Biochemist: The target is a bacterial DUF4174 domain-containing protein: MLFKTILVLMVNLISMENINHINDLKWNYRVLVVKNNEEIDLSNKINLFKKEFDERDFIIIYTDGQSSFLNNRTMSNYFTKSVLKKIKNFESSNYLFLIGKDGDLKNSYSSEIQIERIFSDVDKMPMRKFEVLKRIKKKS

The starting binder is a nanobody: EVQLVESGGGLVQAGESLRLSCAASGSNLNLLFMGWYRQPPGKQREGVAAINEDGEETYAESVKGRFAISKANAKNTVYLQMNSLRPEDTAVYYCKVFYNNRFYWGQGTQVTVSS

Backbone model:
């Protein structure tokens, strides 16, 4: 019992320290990239839905095109470049970018988007449907 | 809420030095990122130098070896020491910080370098 608990905690701590490229998040996390957040209202809106984001395995990355931030830490230049490469040439007026668990850019949104639309878009994805189906089979 | 005040700009001759300051005010600040940007006349704003919470510094190639960024955490202040100034360094210089998932800009300070 205790030995298994310690092993799980150690693995989780090590994995968080090894994020050097956005592809390191593939198959474990969905990513919402927030570009040029200069409005407190957008940050508050995202925070209000923390539970819904967590339920869908989201990581939130903030960037201004020069630096990027995750979990209240500054990320490396290499990581930042990998993020920018994923969102390049997408609609320049958009502020929010949805990257699926497969690492592909799925959609982008203006800063005025209702956050629930992001969840609706995720819930239509094959991997999300599979995750939900697995949960239902476990209960039955 | 964060308020940023830049100072130290002015008119200098080529080869001279200036030191810019940017003081951030607010309660319980934990600034992750502090940086300097500049907007030359008729051009887009560009990054100059930045320093993160761990003290890691980055510089634009055009200023390496001439400019030095530093910070005083106790004062929530970032500095830009600009040495060997050139006419092409003429710009409005802006301070930028990242705090509580939001970016903040200062109002800017003019630096003019005459030959």
């Amino acid at each position: 019992m205790l030995f298994k608990t310690i092993l799980v905690l150690m693995v989780n701590l090590i994995s968080m320290e090894n994020i050097n490229h956005i592809n390191d998040l593939k198959w474990n996390y969905r990513v919402l990239v927030v570009k040029n957040n200069e409005e407190i209202d957008l940050s508050n809106k995202i925070n209000l839905f923390k539970k819904e984001f967590d339920e869908r395995d989201f990581i939130i990355i903030y960037t201004d095109g020069q630096s990027s931030f995750l979990n209240n830490r500054t990320m490396s230049n290499y990581f930042t470049k990998s993020v920018l490469k994923k969102i390049k040439n997408f609609e320049s007026s958009n502020y929010l970018f949805l990257i699926g668990k497969d690492g592909d850019l799925k959609n982008s949104y203006s800063s005025e988007i209702q956050i629930e639309r992001i969840f609706s878009d995720v819930d239509k994805m094959p991997m999300r449907k599979f995750e939900v189906l697995k949960r239902i089979k476990k209960k039955s | 809420e964060v308020q940023l005040v830049e100072s130290g700009g002015g008119l200098v001759q080529a080869g001279e030095s200036l030191r810019l300051s940017c003081a951030a005010s607010g309660s319980n600040l934990n600034l992750l990122f502090m940086g300097w940007y500049r907007q030359p006349p008729g051009k887009q704003r560009e990054g100059v130098a930045a320093i993160n919470e761990d003290g890691e510094e980055t510089y634009a190639e055009s200023v390496k070896g001439r400019f030095a960024i530093s910070k005083a955490n106790a004062k929530n202040t970032v500095y830009l020491q600009m040495n060997s100034l050139r006419p092409e360094d003429t710009a409005v210089y802006y301070c930028k910080v990242f705090y509580n998932n939001r970016f903040y800009w200062g109002q800017g300070t003019q630096v003019t370098v005459s030959s």

Where do they meet?

Structural biologist: Every structure and binding effect here is predicted; none is measured. Numbering is sequential along each chain, without an antibody scheme. The site covers target strand residues Tyr62 and Thr63, loop residues including Asn36 to Glu39, Asp64, Phe69 and Asn72 to Thr74, and helical Ile40 and Ser43. All three binder CDR loops reach it, as does some framework.

Biochemist: Any binding penalty from Phe103Ser in the binder?

Structural biologist: Yes, a large predicted penalty, so the starting design remains the incumbent, our best so far. In CDR3, Phe103 rests against target Asn36, Thr63, Asp64 and Phe69, and its backbone hydrogen-bonds to that of target Asn37. The mutant has no reliable placement. Small, polar serine probably cannot fill the ring's space.

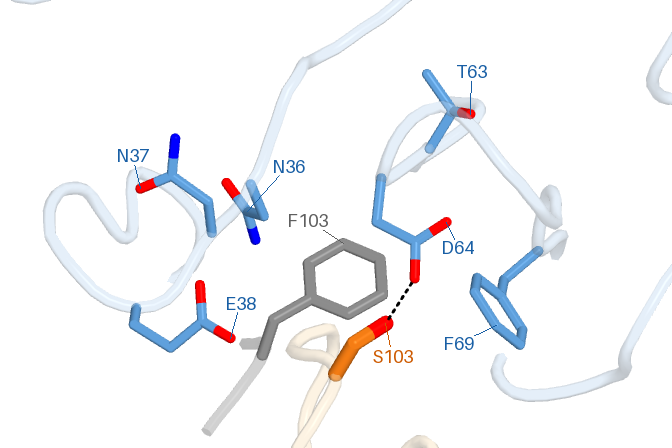
Phe103Ser near target Asn36, Thr63, Asp64 and Phe69, with the old side chain gray, the new one orange and target residues blue. Here and below, any dashes link polar atoms that lie close in one sampled model; the discussion ignores those that don't recur across predictions.

Biochemist: Can you tell me whether Leu32Asp with Thr58Gln damages the interface?

Structural biologist: Yes, predicted binding suffers, and neither is kept. CDR1's Leu32 lies against target Phe69 and Asn72, with a backbone hydrogen bond to Thr74; aspartate retains only the Asn72 contact. Binder position 58, in CDR2, grazes target Asn77 either way. Placing a charge beside an aromatic ring is the likelier culprit, though the substitutions aren't separated.

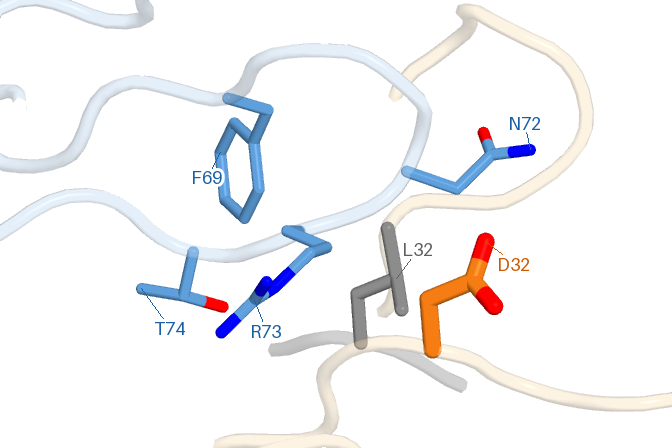
Leu32Asp with target Phe69, Asn72, Arg73 and Thr74.

Biochemist: How would binding shift if the binder took on Phe33Tyr and Asn101Tyr?

Structural biologist: It is predicted to weaken sharply, so the incumbent stands. CDR1's Phe33 touches target Ser67 and Phe69, while CDR3's Asn101 meets target Tyr62 and hydrogen-bonds through its backbone to target Asn37. No convincing complex emerges for the mutant. The added hydroxyl at 33, the bulk at 101, or both could be responsible.

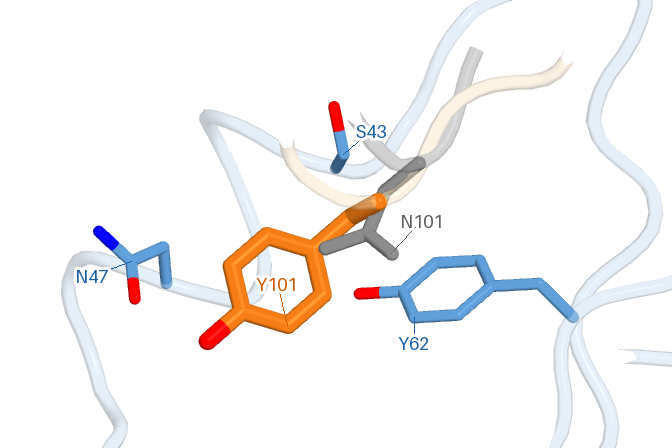
Asn101Tyr with target Ser43, Asn47 and Tyr62.

Biochemist: So if I introduce Phe103Ile, does binding go down?

Structural biologist: Yes, computed binding drops, and phenylalanine stays. Isoleucine preserves the backbone bond to target Asn37 and touches Asn36, Asn37, Glu38 and Asp64, but loses Thr63 and Phe69. Binder Leu32 also loses target Phe69. A branched hydrophobe apparently replaces only part of the ring's reach.

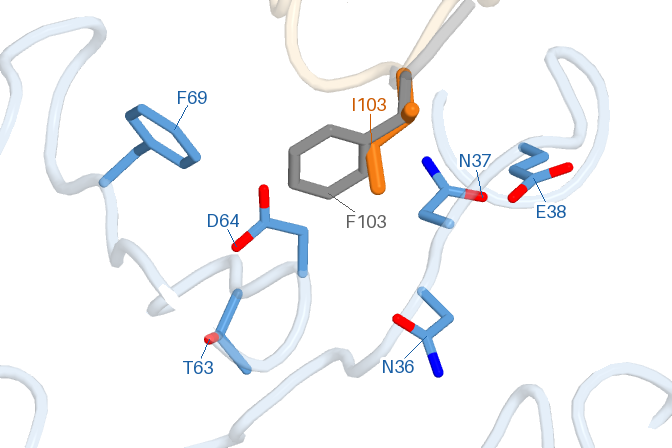
Phe103Ile with target Asn36, Asn37, Glu38, Thr63, Asp64 and Phe69.

Biochemist: Does the Phe33Leu mutant bind more tightly than the incumbent?

Structural biologist: Yes, it is predicted to bind more tightly, and it becomes the incumbent. Leucine gives up target Ser67 but still meets Phe69. Perhaps a smaller hydrophobe settles more comfortably against that ring; the contacts alone don't explain the gain.

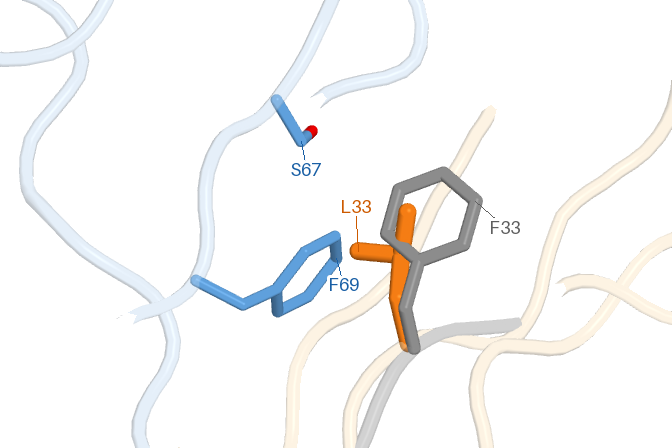
Phe33Leu with target Ser67 and Phe69.

Biochemist: Is binding gained or reduced with Asn101Tyr alone on this incumbent?

Structural biologist: Greatly reduced, in the prediction, so asparagine stays. It sits against target Tyr62 with its backbone bonded to Asn37, whereas the mutant cannot be placed with confidence. Tyrosine may be too bulky here, and it needs no help from Phe33Tyr to do harm.

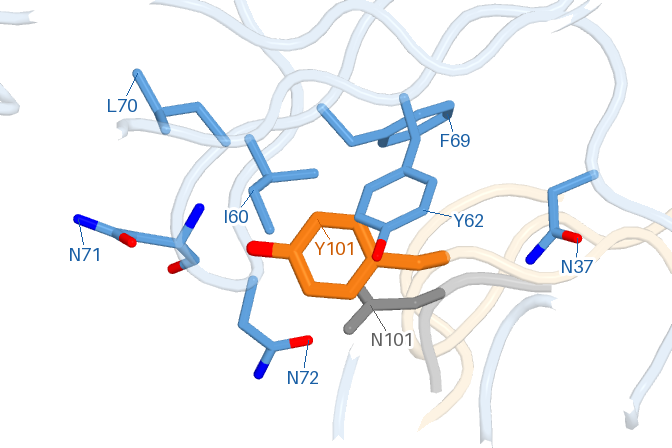
Asn101Tyr laid onto the earlier design's pose, with target residues including Asn37, Tyr62 and Phe69.

Biochemist: Any binding penalty from Asn28Gly?

Structural biologist: Essentially none is predicted, and no bonus either, so it isn't adopted. Neither residue at this CDR1 position makes lasting contact with the target, which may explain the indifference.

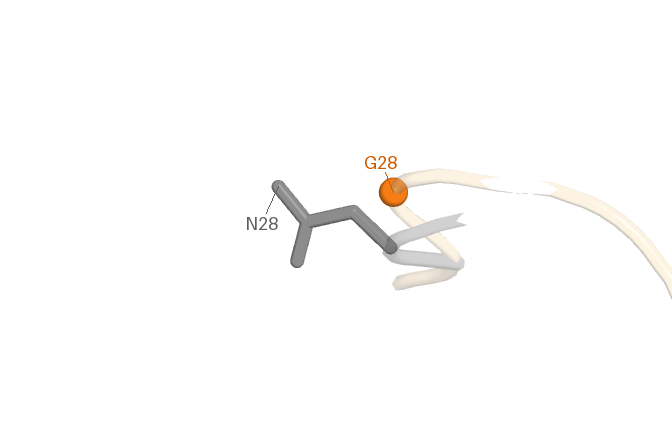
Asn28Gly, with no target residue close enough to draw.

Biochemist: Can you tell me whether Glu57Lys damages the interface?

Structural biologist: No, binding is expected to hold about level, and the incumbent is unchanged. The substitution reverses a charge in CDR2, but neither side chain steadily engages the target.

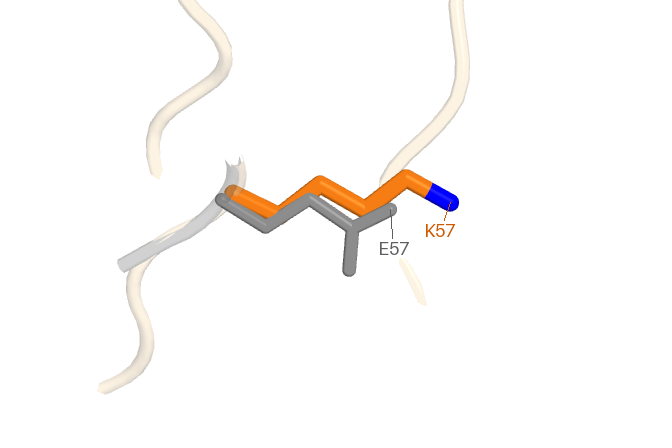
Glu57Lys, with no target residue within drawing range.

Biochemist: How would binding shift with Asp54Tyr?

Structural biologist: It is predicted to strengthen, so Tyr54 joins Leu33 in the incumbent. CDR2's Asp54 forms a salt bridge with target Arg73, while tyrosine only brushes Arg73 and Thr74. Those contacts don't readily explain the improvement, although a salt bridge can be worth little when its partners must shed water to form it.

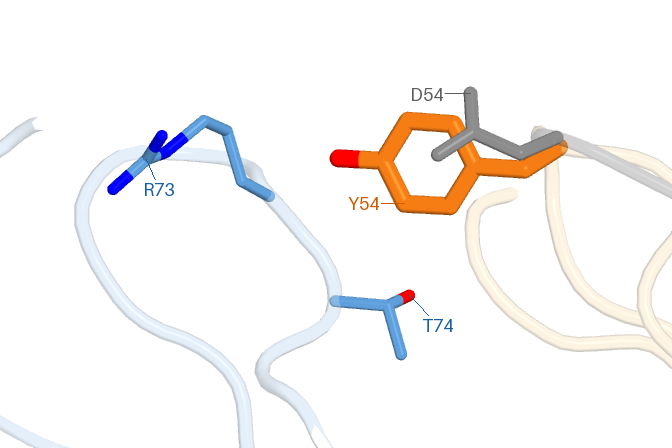
Asp54Tyr with target Arg73 and Thr74.

Biochemist: So if I introduce Phe98Val, does binding go down?

Structural biologist: Yes, modelled binding drops steeply, and the substitution is discarded. CDR3's Phe98 nestles against the aromatic target residues Tyr62 and Phe69. With valine, no dependable binding arrangement appears, possibly because it is too short to span them.

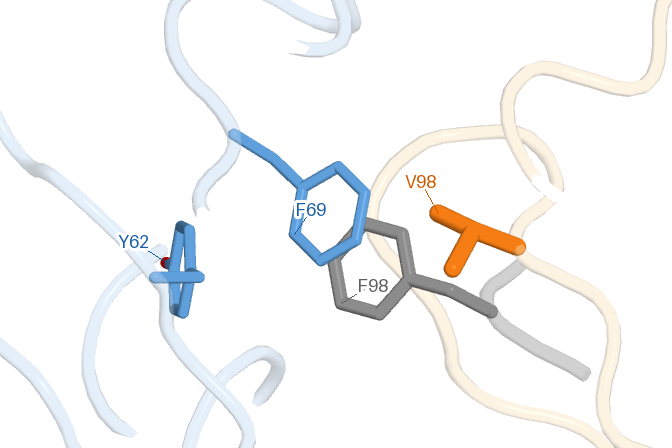
Phe98Val with target Tyr62 and Phe69.

Biochemist: Does the Phe98Ile mutant bind more tightly than the incumbent?

Structural biologist: No, predicted binding is far weaker, so Phe98 remains. Isoleucine offers a carbon more than valine, yet the complex is again uncertain. That extra size apparently cannot replace a ring against target Tyr62 and Phe69.

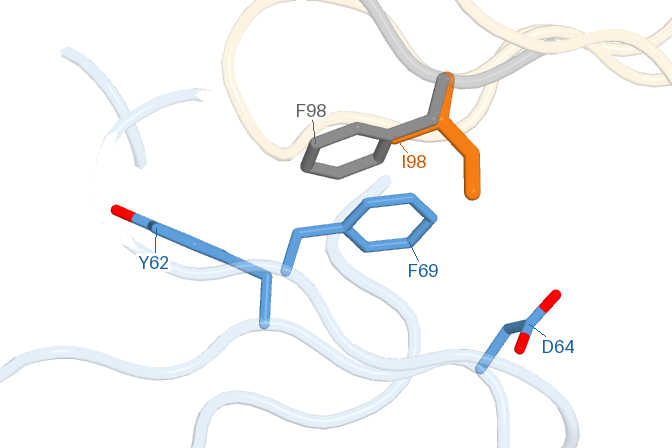
Phe98Ile laid onto the earlier design's pose, with target Tyr62, Asp64 and Phe69.

Biochemist: Is binding gained or reduced with Phe98Leu?

Structural biologist: Severely reduced, as computed, and the incumbent stands. This mutant also lacks a trustworthy placement. Leucine branches farther from the backbone than valine or isoleucine, so branch position is unlikely to be the whole problem. I infer that target Tyr62 and Phe69 favor a broad, flat aromatic partner here.

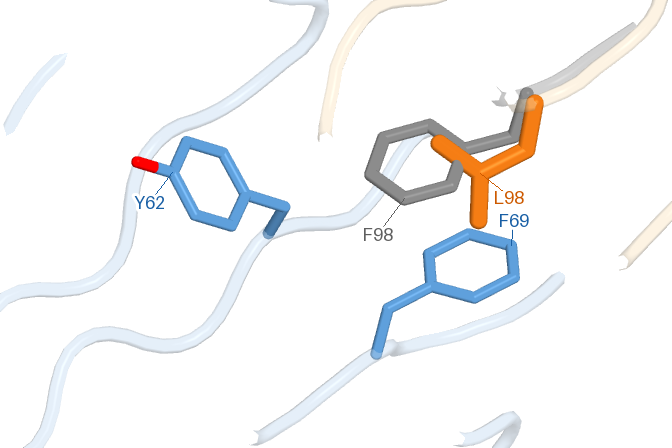
Phe98Leu laid onto the earlier design's pose, with target Tyr62 and Phe69.

Biochemist: Any binding penalty from Asn52Ala?

Structural biologist: Yes, a predicted penalty, so Asn52 is retained. Both residues touch target Thr74 from CDR2. Elsewhere, binder Tyr37 gains contact with target Gln66, binder Tyr54 gains a hydrogen bond to the target's Thr74 backbone, and the binder's Asn101 backbone gains one to target Ser43. Binder Arg102 loses target Glu39. These shifts don't clearly explain the decline, but they caution against equating added contacts with improvement.

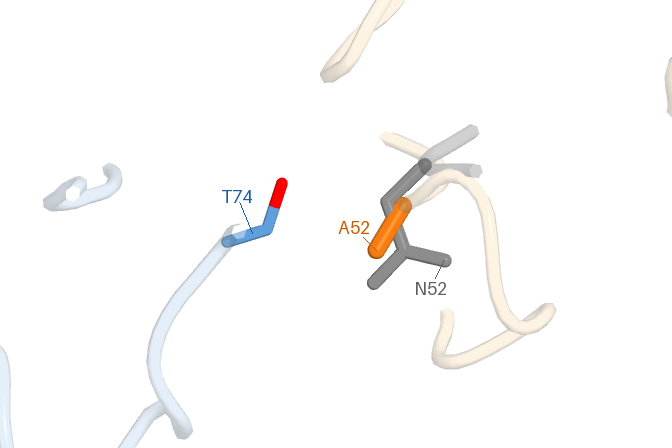
Asn52Ala with target Thr74.

Biochemist: Can you tell me whether Asn101Tyr damages the interface now that the binder carries Tyr54?

Structural biologist: Yes, predicted binding suffers badly, and it is rejected again. This time tyrosine can be placed: it keeps the contact with target Tyr62 and the backbone bond to Asn37, and adds one to Ser43. However, binder Arg102 loses target Glu39, and binder Phe103 no longer presses against target Asn37. The larger side chain may disturb its CDR3 neighbors, which would fit every mutant carrying it.

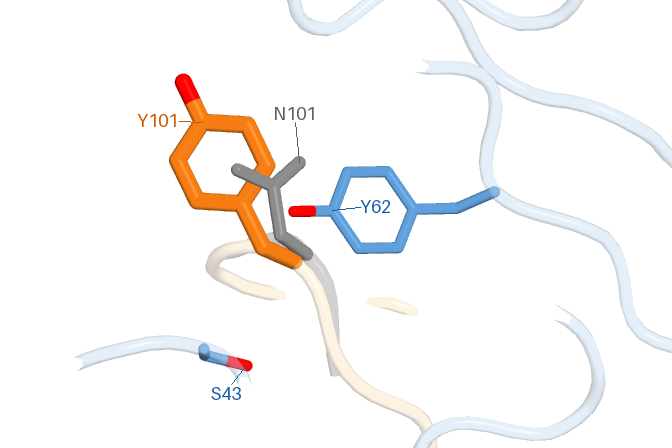
Asn101Tyr with target Ser43 and Tyr62.

Biochemist: How would binding shift if the binder took on Leu31Ile and Glu57Lys?

Structural biologist: It is expected to strengthen, and both enter the incumbent. Neither position 31 in CDR1 nor 57 in CDR2 holds a stable target contact before or after, and binder Phe103 loses its packing against target Asn37, so the contacts leave the gain unexplained. Glu57Lys alone is neutral on an earlier incumbent, but without Leu31Ile alone, the credit belongs to the pair.

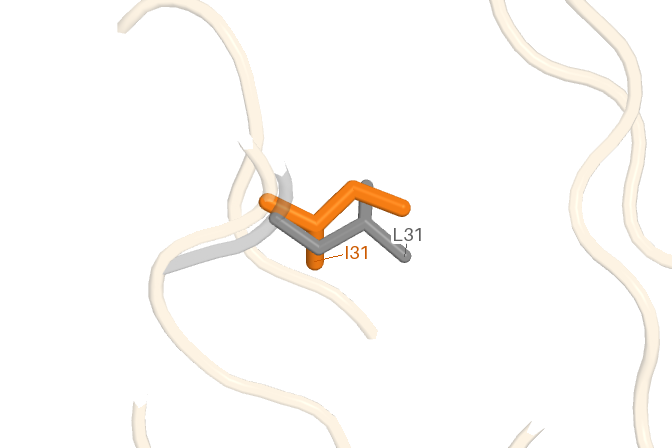
Leu31Ile, with no target residue near enough to show.

Biochemist: So if I introduce Phe103Lys, does binding go down?

Structural biologist: Yes, predicted binding falls sharply, and the incumbent stays. No credible bound arrangement emerges. Lysine could in principle pair with target Asp64, but a flexible, charged chain seems a poor replacement for a ring that also covers Asn36, Thr63 and Phe69.

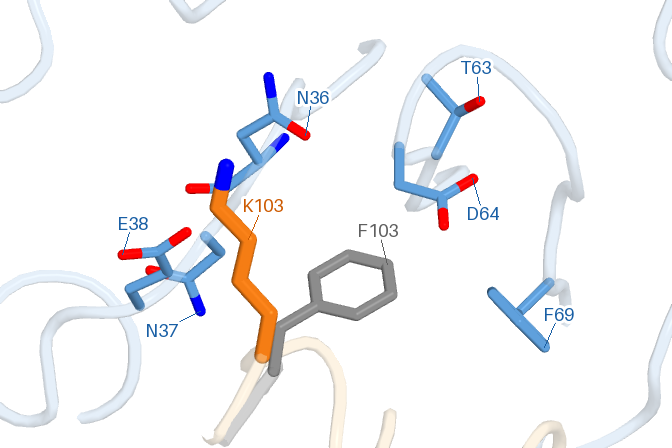
Phe103Lys laid onto the earlier design's pose, with target residues including Asn36, Thr63, Asp64 and Phe69.

Biochemist: Which design comes out best overall?

Structural biologist: The one carrying Leu31Ile, Phe33Leu, Asp54Tyr and Glu57Lys. It has a confidently modelled interface and is predicted to bind far better than the start. Its sequence is: EVQLVESGGGLVQAGESLRLSCAASGSNLNILLMGWYRQPPGKQREGVAAINEYGEKTYAESVKGRFAISKANAKNTVYLQMNSLRPEDTAVYYCKVFYNNRFYWGQGTQVTVSS

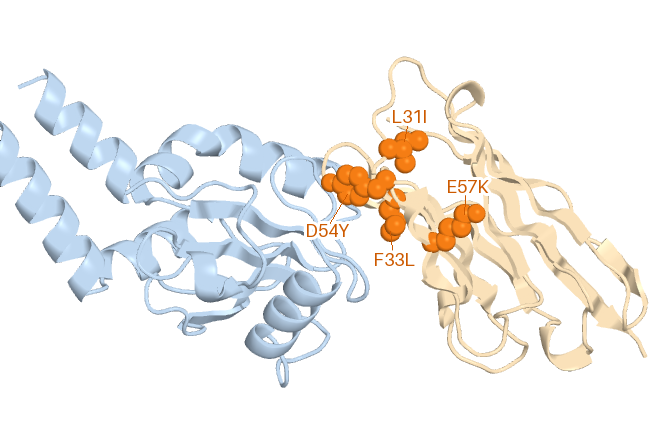
The whole final complex, with the target pale blue, the binder pale orange and side chains that differ from the start as orange spheres.

Biochemist: What does this target want from a binder?

Structural biologist: The predictions favor aromatic rings in CDR3: Phe98 against target Tyr62 and Phe69, and Phe103 against target Asn36, Thr63, Asp64 and Phe69. They also favor leucines at binder positions 32 and 33 beside target Phe69, compact Asn101 by target Tyr62, and Asn52 and Tyr54 near target Thr74. The binder's Ile31 and Lys57 help as a pair, for unclear reasons.

Around that core, binder Lys96 forms a salt bridge with target Asp64, binder Glu53 and Trp105 hydrogen-bond to target Thr74 and Glu38 respectively, and binder Arg102 lies along target Glu38 to Ile40, though no substitution tests their importance.

The predictions argue against aliphatic replacements at binder position 98, serine, isoleucine or lysine at 103, tyrosine at 101, alanine at 52 and, less certainly, aspartate at 32.